Side-chain swaps in a minibinder against a Flectobacillus FMN reductase

The binder covered a surface of the Flectobacillus NADPH-dependent FMN reductase made up of polar loops, a glycine-rich loop carrying a phenylalanine, a proline-bearing strand and neighboring helices. In the starting model, the first and third helices of the 71-residue minibinder lay against this surface, and its C-terminal tail reached among the loops.

Target sequence: MNIVAFGASISKTSINKAFAHFVASSFEEHDLNLLDLNSFPLPAFSVDIEKEPQYVAVVQDFISTLQIADLLVISMAEHNRSMTAAFKSLIDWSSRVQYDFLKGKKILLLSTSPGGFGGQNSLGLAIKILPMFGAEIINTFPLPKFYENFSPDNGILNEELSKALKEFLADTKTKLEW

Starting binder sequence: SREKYRITASQAFALAQALFESGLSPEELFSVAQEISQLFPPDDGALFMVYFLAMLEDANDDGDDDDRFAD

Computed backbone of the complex, before any changes:
Amino acid sequence: MNIVAFGASISKTSINKAFAHFVASSFEEHDLNLLDLNSFPLPAFSVDIEKEPQYVAVVQDFISTLQIADLLVISMAEHNRSMTAAFKSLIDWSSRVQYDFLKGKKILLLSTSPGGFGGQNSLGLAIKILPMFGAEIINTFPLPKFYENFSPDNGILNEELSKALKEFLADTKTKLEW
Amino acid sequence: SREKYRITASQAFALAQALFESGLSPEELFSVAQEISQLFPPDDGALFMVYFLAMLEDANDDGDDDDRFAD
């Protein structure tokens, strides 16, 4: 099984990329492909440039990369109570090239933030928007206070969140029949 | 068992968010949160409280909006 994971941000220090990586790595018997969204550089979407071949080619590469996945693990970054502009633009571009670009894709949808709201607004938007393009969101997990609750060496530091994540992973495996 | 139902992290988070957004006073929020936590097994109630207290703590932080730009 192929897992494709990314944080929905172009930040080089994305905490959502780190969280997506951690959660996706929990499926050790499967191939993991961690994406960097900077590999798909695009200007903000505009109908004036939507057909330019250099941009369409980048969009087609992104869609093809997602199509390899048997599971998408996406951790939603948040700017000003919404998705990041970069990820929103990728969605806009992708849907204009292929409306159902997420058809048949099962998504594990996460979010994290430095504060207590855990990316709740961006997560909520993704839950509503991604199925429009064919996605099946099979499970969700918000992680508040990333720097207090997570470390690369020890994973989830809070006992209650750690236990909940283990249950989330077990439930996910059941839903996937893995 | 049949006396208390388990809740998922997603459900605990949603419940914490709904309470936080309820418009109740801080005193009412704490009282209701404690009552809600007791409706579930201890681990699930504790998880709900972790989410709720994180939201409340962040709302009271006057000078630092860490969540406006969470990459």
């Amino acid at each position: 099984m192929n897992i494709v994971a990314f944080g929905a941000s172009i930040s080089k220090t994305s905490i959502n990329k780190a969280f997506a990586h951690f959660v996706a790595s929990s499926f050790e018997e499967h191939d993991l492909n961690l994406l960097d969204l900077n590999s798909f550089p695009l200007p903000a979407f505009s109908v004036d440039i939507e057909k330019e071949p250099q941009y369409v080619a980048v969009v087609q590469d992104f869609i093809s990369t997602l199509q390899i996945a048997d599971l998408l693990v996406i951790s939603m970054a948040e700017h000003n109570r919404s998705m990041t502009a970069a990820f929103k633009s990728l969605i806009d571009w992708s849907s204009r090239v292929q409306y159902d670009f997420l058809k048949g894709k099962k998504i594990l949808l996460l979010s994290t933030s430095p504060g207590g709201f855990g990316g709740q607004n961006s997560l909520g938007l993704a839950i509503k928007i991604l199925p429009m393009f064919g996605a099946e969101i099979i499970n969700t997990f918000p992680l508040p206070k990333f720097y207090e609750n997570f470390s690369p060496d020890n994973g989830i530091l809070n006992e209650e969140l750690s236990k909940a994540l283990k249950e989330f992973l077990a439930d996910t495996k059941t839903k996937l029949e893995w | 068992s049949r006396e208390k139902y388990r809740i998922t992290a997603s459900q605990a988070f949603a419940l914490a968010q709904a309470l936080f957004e309820s418009g109740l006073s801080p005193e009412e929020l704490f009282s209701v949160a404690q009552e809600i936590s007791q409706l579930f097994p201890p681990d699930d109630g504790a998880l709900f409280m972790v989410y709720f207290l994180a939201m409340l703590e962040d709302a009271n932080d006057d000078g630092d909006d860490d969540d406006r730009f969470a990459d």

All structures and binding effects reported here were computed, and none were measured. Each step made two swaps in the binder and was compared with the parent sequence, the best design up to that point.

1. Within the binder, changing Ala9 to Gln and Ala59 to Asp was predicted to decrease affinity. Gln9, in the first helix, kept alanine's contact with target Phe141 and reached Ala164, while Asp59, in the third, lost a marginal contact with target Phe117. Binder Leu47 and Tyr51 also lost some packing, so the larger residues may have disturbed how the helices sat.

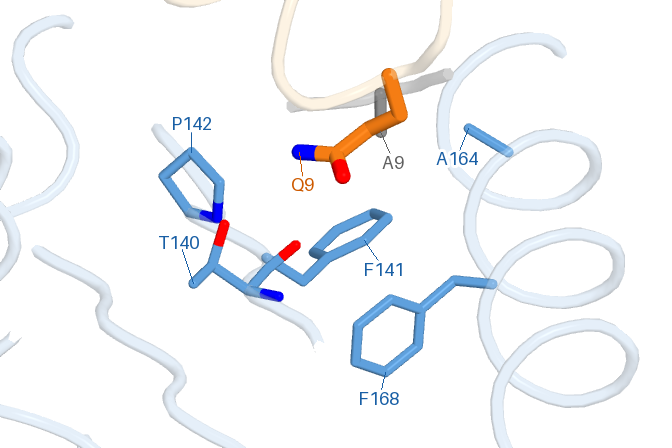
Ala9 to Gln near target Phe141 and Ala164, with the old side chain gray, the new one orange and target residues blue. In every panel, a dashed line is a polar contact in that particular model; the text counts only contacts that most of the models share.

2. The model suggested that Tyr51 to Ile with Ala70 to Ser left affinity about where it was, and the parent sequence was kept. Ile51, in the third helix, gave up tyrosine's hydrogen bond to the target Pro142 backbone and most of its packing on Pro142, Pro144 and Leu161. Ser70 preserved the tail's contacts with target Glu78 and Ser113. New packing by binder Phe13 on target Phe117 and Pro144 may have compensated.

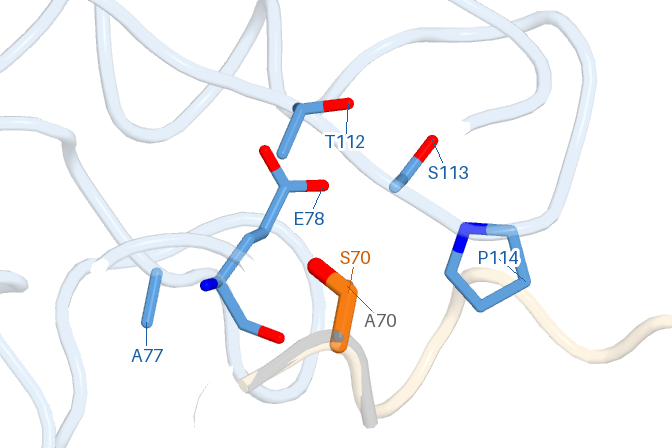
Ala70 to Ser near target Glu78 and Ser113.

3. Swapping Asp58 to Lys and Asp71 to Glu was predicted to disfavor binding strongly. Asp58, in the third helix, had rested on target Gly115, Gly116 and Phe117, whereas lysine met only Phe117. The terminal Glu71 kept its hydrogen bonds to target Ser9, Ser14, Asn16 and His79 but stopped packing on Ser9. Both sites may suit a short side chain.

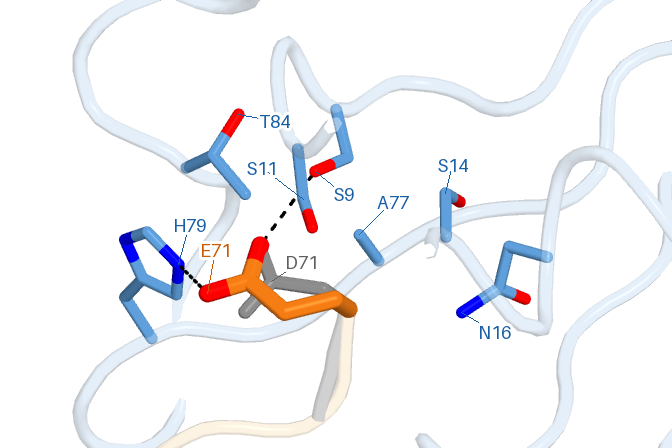
Asp71 to Glu among target Ser9, Ser11, Ser14, Asn16 and His79.

4. Changing Tyr51 to His and Asp58 to Gly sharply decreased predicted affinity. The variant could not be placed reliably on the target, so its contacts were unknown. Histidine is shorter and more polar than tyrosine, and glycine has no side chain, so the third helix may have lost its hold near both target Pro142 and the glycine-rich loop.

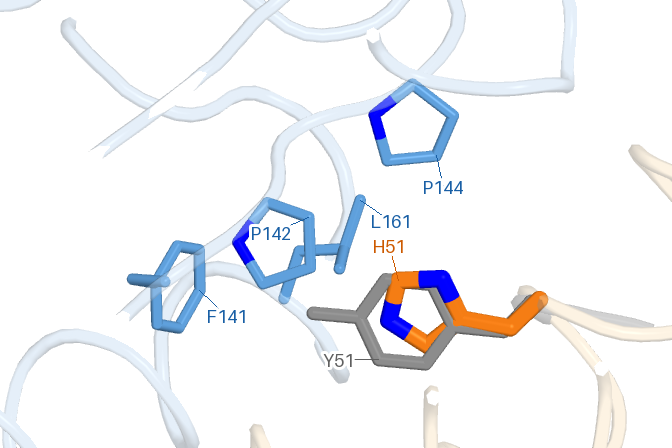
Tyr51 to His near target Pro142, Pro144 and Leu161, with the variant laid onto the parent's pose.

5. In the model, Asp43 to Gly with Asp71 to Met left affinity far lower than before. Gly43, in the third helix, forfeited a salt bridge with target Lys163. Met71 made no lasting contact where aspartate had hydrogen-bonded to target Ser9 and His79, and the backbone bonds to Ser14 and Asn16 disappeared too. A nonpolar side chain probably suited this polar site poorly.

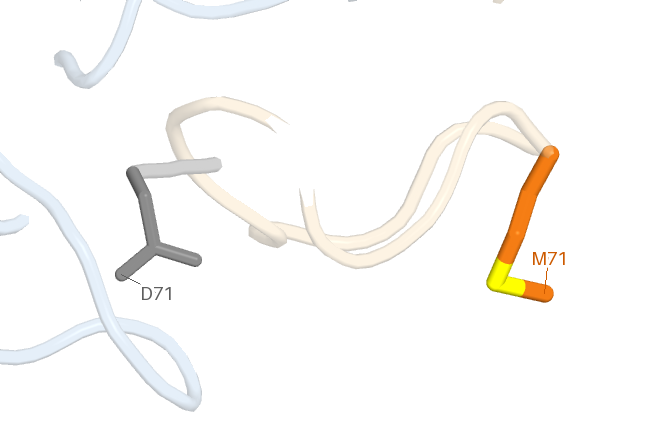
Asp71 to Met, with the old binder laid onto the new pose and no target residue close enough to be drawn.

6. Leu47 to Phe with Asp66 to Trp was expected to disfavor binding heavily. In the third helix, Leu47 had packed on target Leu161 and Ala164; phenylalanine kept Ala164 but traded Leu161 for the charged Glu160. Trp66, in the tail, lost aspartate's faint contact with target Pro114 and Gly115. Neither ring appeared to find a suitable nonpolar pocket.

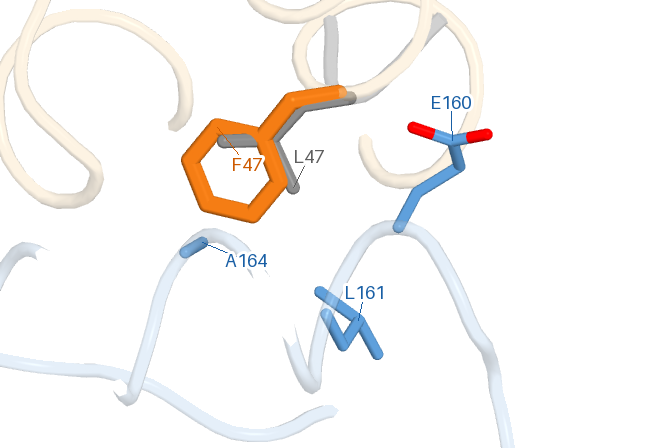
Leu47 to Phe near target Glu160, Leu161 and Ala164.

7. Changing Arg6 to Met and Phe69 to Ala was predicted to decrease affinity. Met6, in the N-terminal loop, could not keep arginine's salt bridge with target Glu167. Ala69 only grazed the target loop where phenylalanine had covered His79 and Asn80. Lost charge pairing, lost ring packing or both could have been responsible.

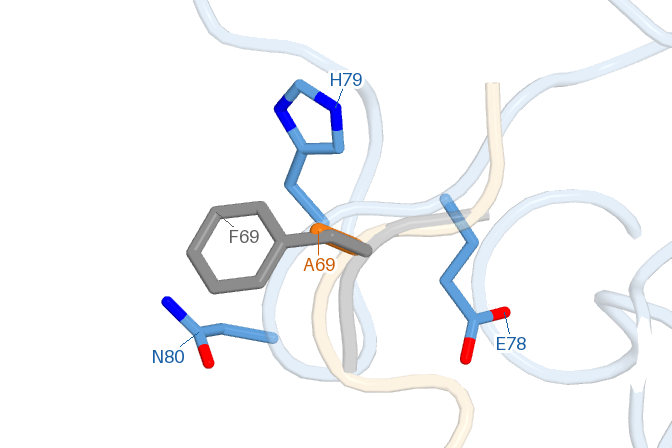
Phe69 to Ala near target Glu78, His79 and Asn80.

8. The model suggested that Leu47 to Phe with Asp67 to Val left affinity much lower. Phe47 again left target Leu161, lying instead against Glu160, Lys163, Ala164 and Glu167. In the tail, Asp67 had hydrogen-bonded to target Ser113 and the backbone of Gly115 and Phe117; valine, which has no side-chain acceptor, merely packed on Gly115. A new salt bridge from binder Asp62 to target Arg81 evidently did not compensate.

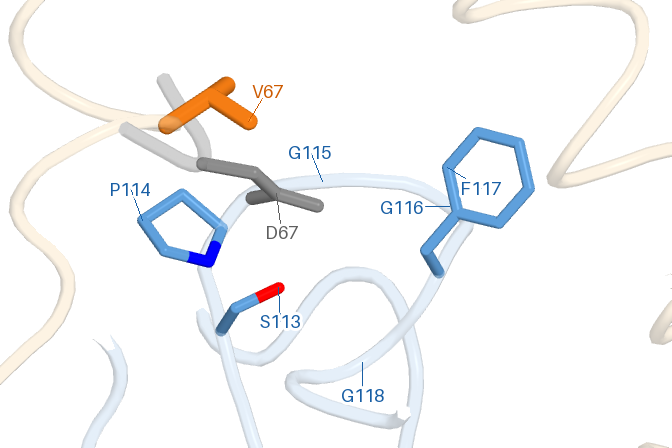
Asp67 to Val beside the target segment from Ser113 to Gly118.

9. Phe13 to Tyr with Glu57 to Tyr was predicted to disfavor binding. Tyr13, in the first helix, kept its packing on target Gln120 and Pro142 and added packing and a hydrogen bond at Phe117. Tyr57, in the third helix, lost glutamate's salt bridge with target Lys145. With gains at one site and a loss at the other, the contacts gave no clear explanation.

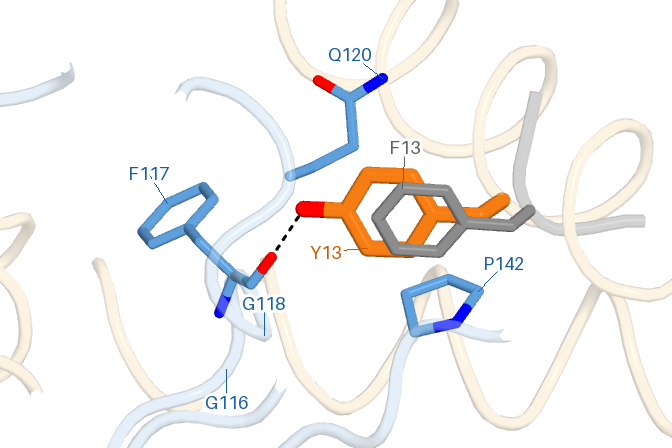
Phe13 to Tyr near target Phe117, Gln120 and Pro142.

10. Changing Tyr51 to Met and Met55 to Lys decreased computed affinity. Met51 scarcely reached target Pro142 and Leu161, while Lys55, one helical turn along, still packed on target Phe117 and added a hydrogen bond to Gln120. Because similar losses at position 51 were tolerated in step 2, the charge placed beside Phe117 may have contributed.

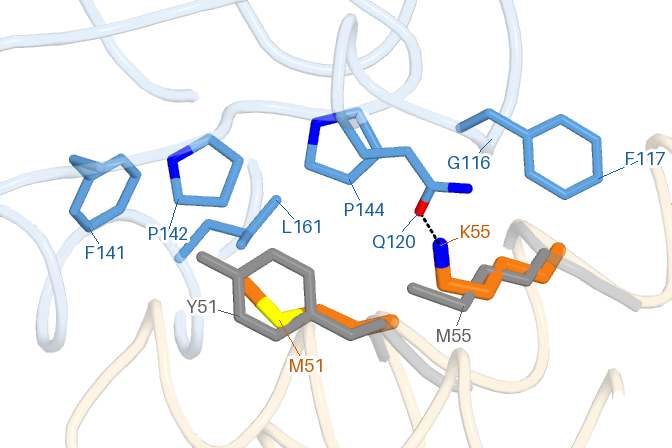
Tyr51 to Met and Met55 to Lys near target Phe117, Gln120, Pro142 and Leu161.

11. The model put affinity far lower than before for Ala54 to Asp with Phe69 to Tyr. Ala54, in the third helix, had fitted against target Gly116 and Pro144; aspartate left both and lay against Lys145 without forming a salt bridge. Tyr69 kept the ring packing and hydrogen-bonded to target Asn80, while binder Arg68 lost a bond to that residue. The site at position 54 was probably too tight and nonpolar for a carboxylate.

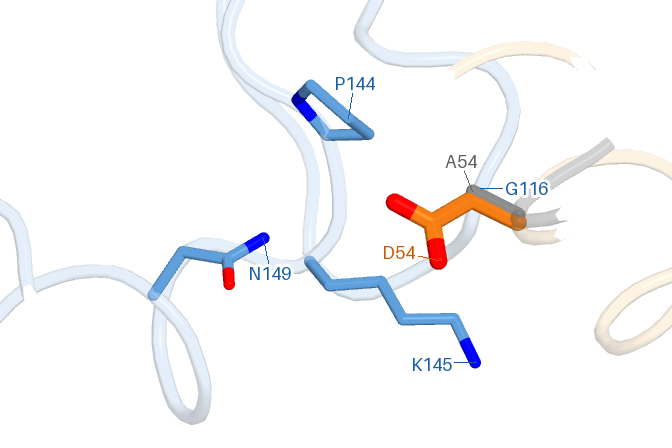
Asp in place of Ala54, near target Gly116, Pro144 and Lys145.

12. Asp58 to Tyr with Ala70 to Lys was predicted to disfavor binding strongly. Tyr58 left target Phe117, reached Lys145 and hydrogen-bonded to the Pro114 backbone. Lys70 packed on target Pro114 but lost alanine's backbone bond to Glu78 and its contact with Ser113. Binder Asp67 also lost its bonds to target Ser113 and Gly115, suggesting that the added bulk displaced the tail.

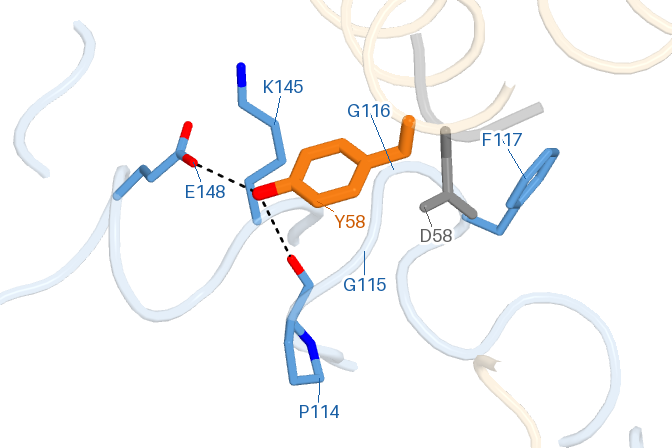
Asp58 to Tyr near target Pro114, Gly115, Gly116 and Lys145.

13. Changing Gln17 to Gly and Asp66 to Ser was predicted to increase affinity, and this variant became the parent sequence. Gly17, in the first helix, gave up most of glutamine's contact with target Gln120, while Ser66 packed on target Pro114, which aspartate had only brushed. Binder Phe13 gained packing on target Phe117, and binder Asp58 a hydrogen bond to the Gly116 backbone. The smaller residues may have allowed a closer fit, although both gains had also appeared in rejected variants.

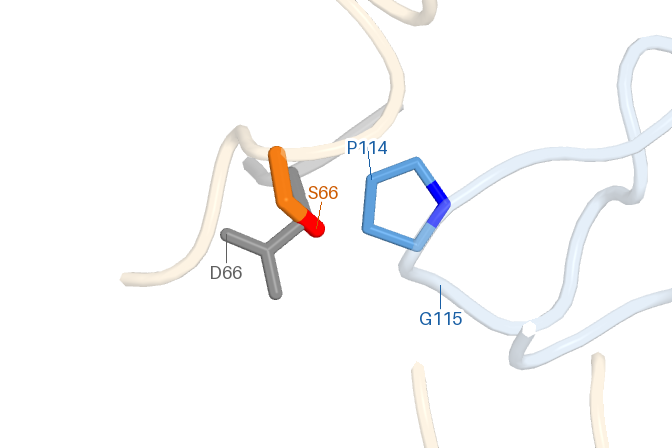
Asp66 to Ser near target Pro114 and Gly115.

14. The model suggested that Ser10 to Gly with Glu21 to His, both in the first helix, left affinity higher than before, and both swaps were carried forward. Gly10 gave up serine's hydrogen bond and packing with target Thr140. His21 hydrogen-bonded to target Gln120, which glutamate had hardly reached. The new bond or the reduced bulk may have helped, but the effects could not be separated.

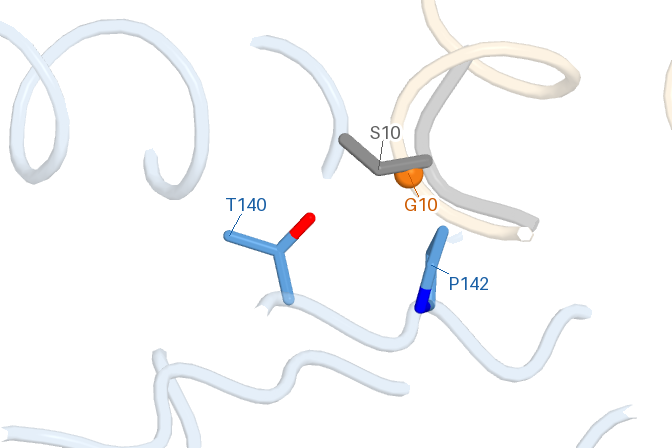
Ser10 to Gly near target Thr140 and Pro142.

15. Tyr5 to Lys with Phe69 to Tyr had a roughly neutral influence on predicted binding and was not adopted. Position 5, in the N-terminal loop, made no stable target contact in either form. Tyr69 still packed on target His79 and Asn80 and added a hydrogen bond to Asn80. Its tolerance here pointed to Asp54 as the likelier problem in step 11, although the parent sequence differed.

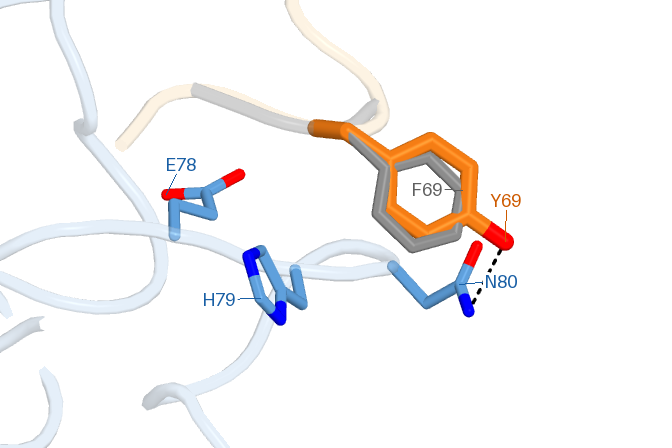
Phe69 to Tyr near target Glu78, His79 and Asn80.

16. Changing Phe20 to Asn and Ala59 to Ser did not appreciably alter predicted affinity, so the parent sequence stood. Asn20, in the first helix, lost most of the ring's packing on target Phe117, while Ser59 grazed that residue as alanine had. The bond from binder His21 to target Gln120 also disappeared, suggesting that this edge of the interface mattered little.

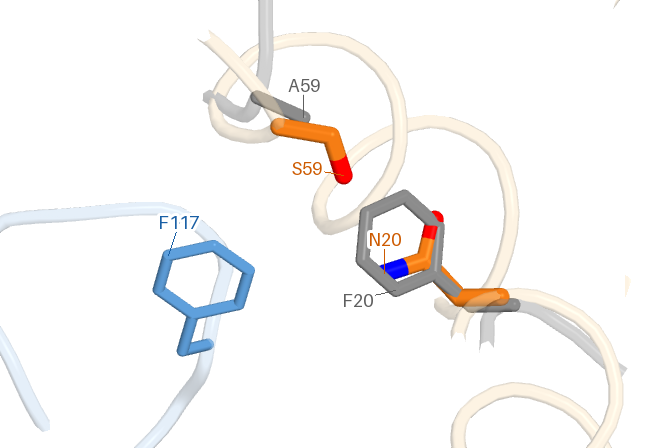
Phe20 to Asn and Ala59 to Ser near target Phe117.

17. In the model, Glu57 to Arg with Phe69 to Tyr left affinity about where it was, and neither swap was kept. Arg57 lost the salt bridge with target Lys145, while Tyr69 again hydrogen-bonded to target Asn80. Tolerance of the charge reversal suggested that the bridge contributed little and was an unlikely sole explanation for step 9.

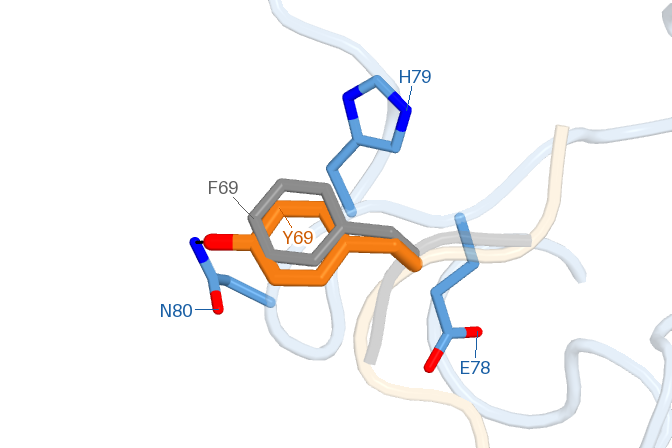
Phe69 to Tyr beside the target loop from Glu78 to Asn80.

18. Ala70 to Tyr with Asp71 to Asn was predicted to disfavor binding. Tyr70 kept alanine's contacts and added target Pro114, but the uncharged Asn71 lost the hydrogen bonds to target Ser9, Asn16 and His79. As in step 12, binder Asp67 lost its bonds to target Ser113 and Gly115. The tail may have needed the carboxylate at 71, a small residue at 70, or both.

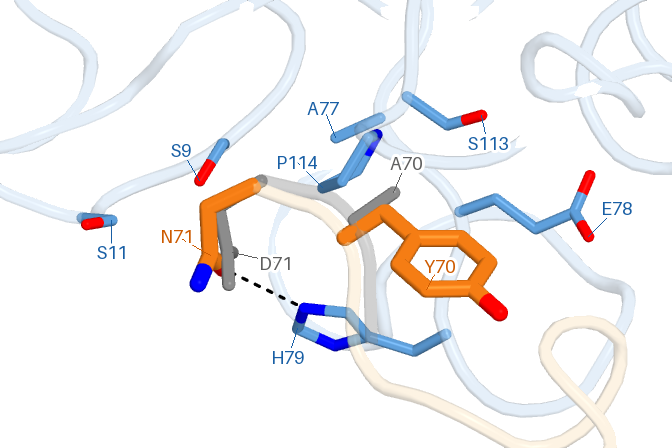
Ala70 to Tyr and Asp71 to Asn near target Ser9, Ser11, His79, Ser113 and Pro114.

The best design came from step 14 and carried Ser10 to Gly, Gln17 to Gly, Glu21 to His and Asp66 to Ser. Its interface was modelled with confidence, and its predicted binding was far better than that of the starting design.

Final binder sequence: SREKYRITAGQAFALAGALFHSGLSPEELFSVAQEISQLFPPDDGALFMVYFLAMLEDANDDGDDSDRFAD

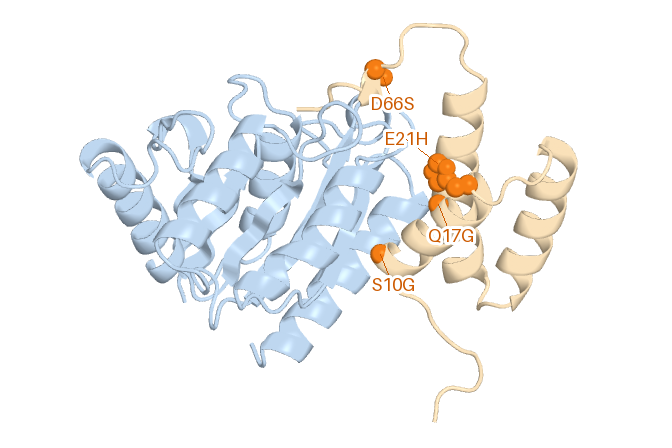
The final complex, with the target pale blue, the binder pale orange and side chains that differ from the start shown as orange spheres.

Because swaps came in pairs, preferences at single positions remained inferences. The predictions favored an acidic, hydrogen-bonding tail, with Asp67 against the target's Ser113 to Phe117 segment and Asp71 among target Ser9, Asn16 and His79. Between them, they favored an aromatic ring at binder position 69, over target His79 and Asn80, and alanine or serine at 70.

Along the binder's helices, the predictions favored Leu47 on target Leu161 and Ala164, a small nonpolar Ala54 on target Gly116 and Pro144, a compact Asp58 at the glycine-rich loop, and Phe13 and Met55 against target Phe117. Binder Tyr51 packed well on the target prolines, though isoleucine was tolerated in one pairing. The salt bridges from binder Arg6 and Asp43 to target Glu167 and Lys163 appeared worth keeping, whereas binder positions 5, 20 and 57 accepted substantial change. Small residues at 10, 17 and 66, with histidine at 21, accompanied the predicted gains. The changes to avoid were added bulk at binder positions 47, 58, 66 and 70, charge at 54 or 55, and replacement of Asp58, Asp67 or Asp71.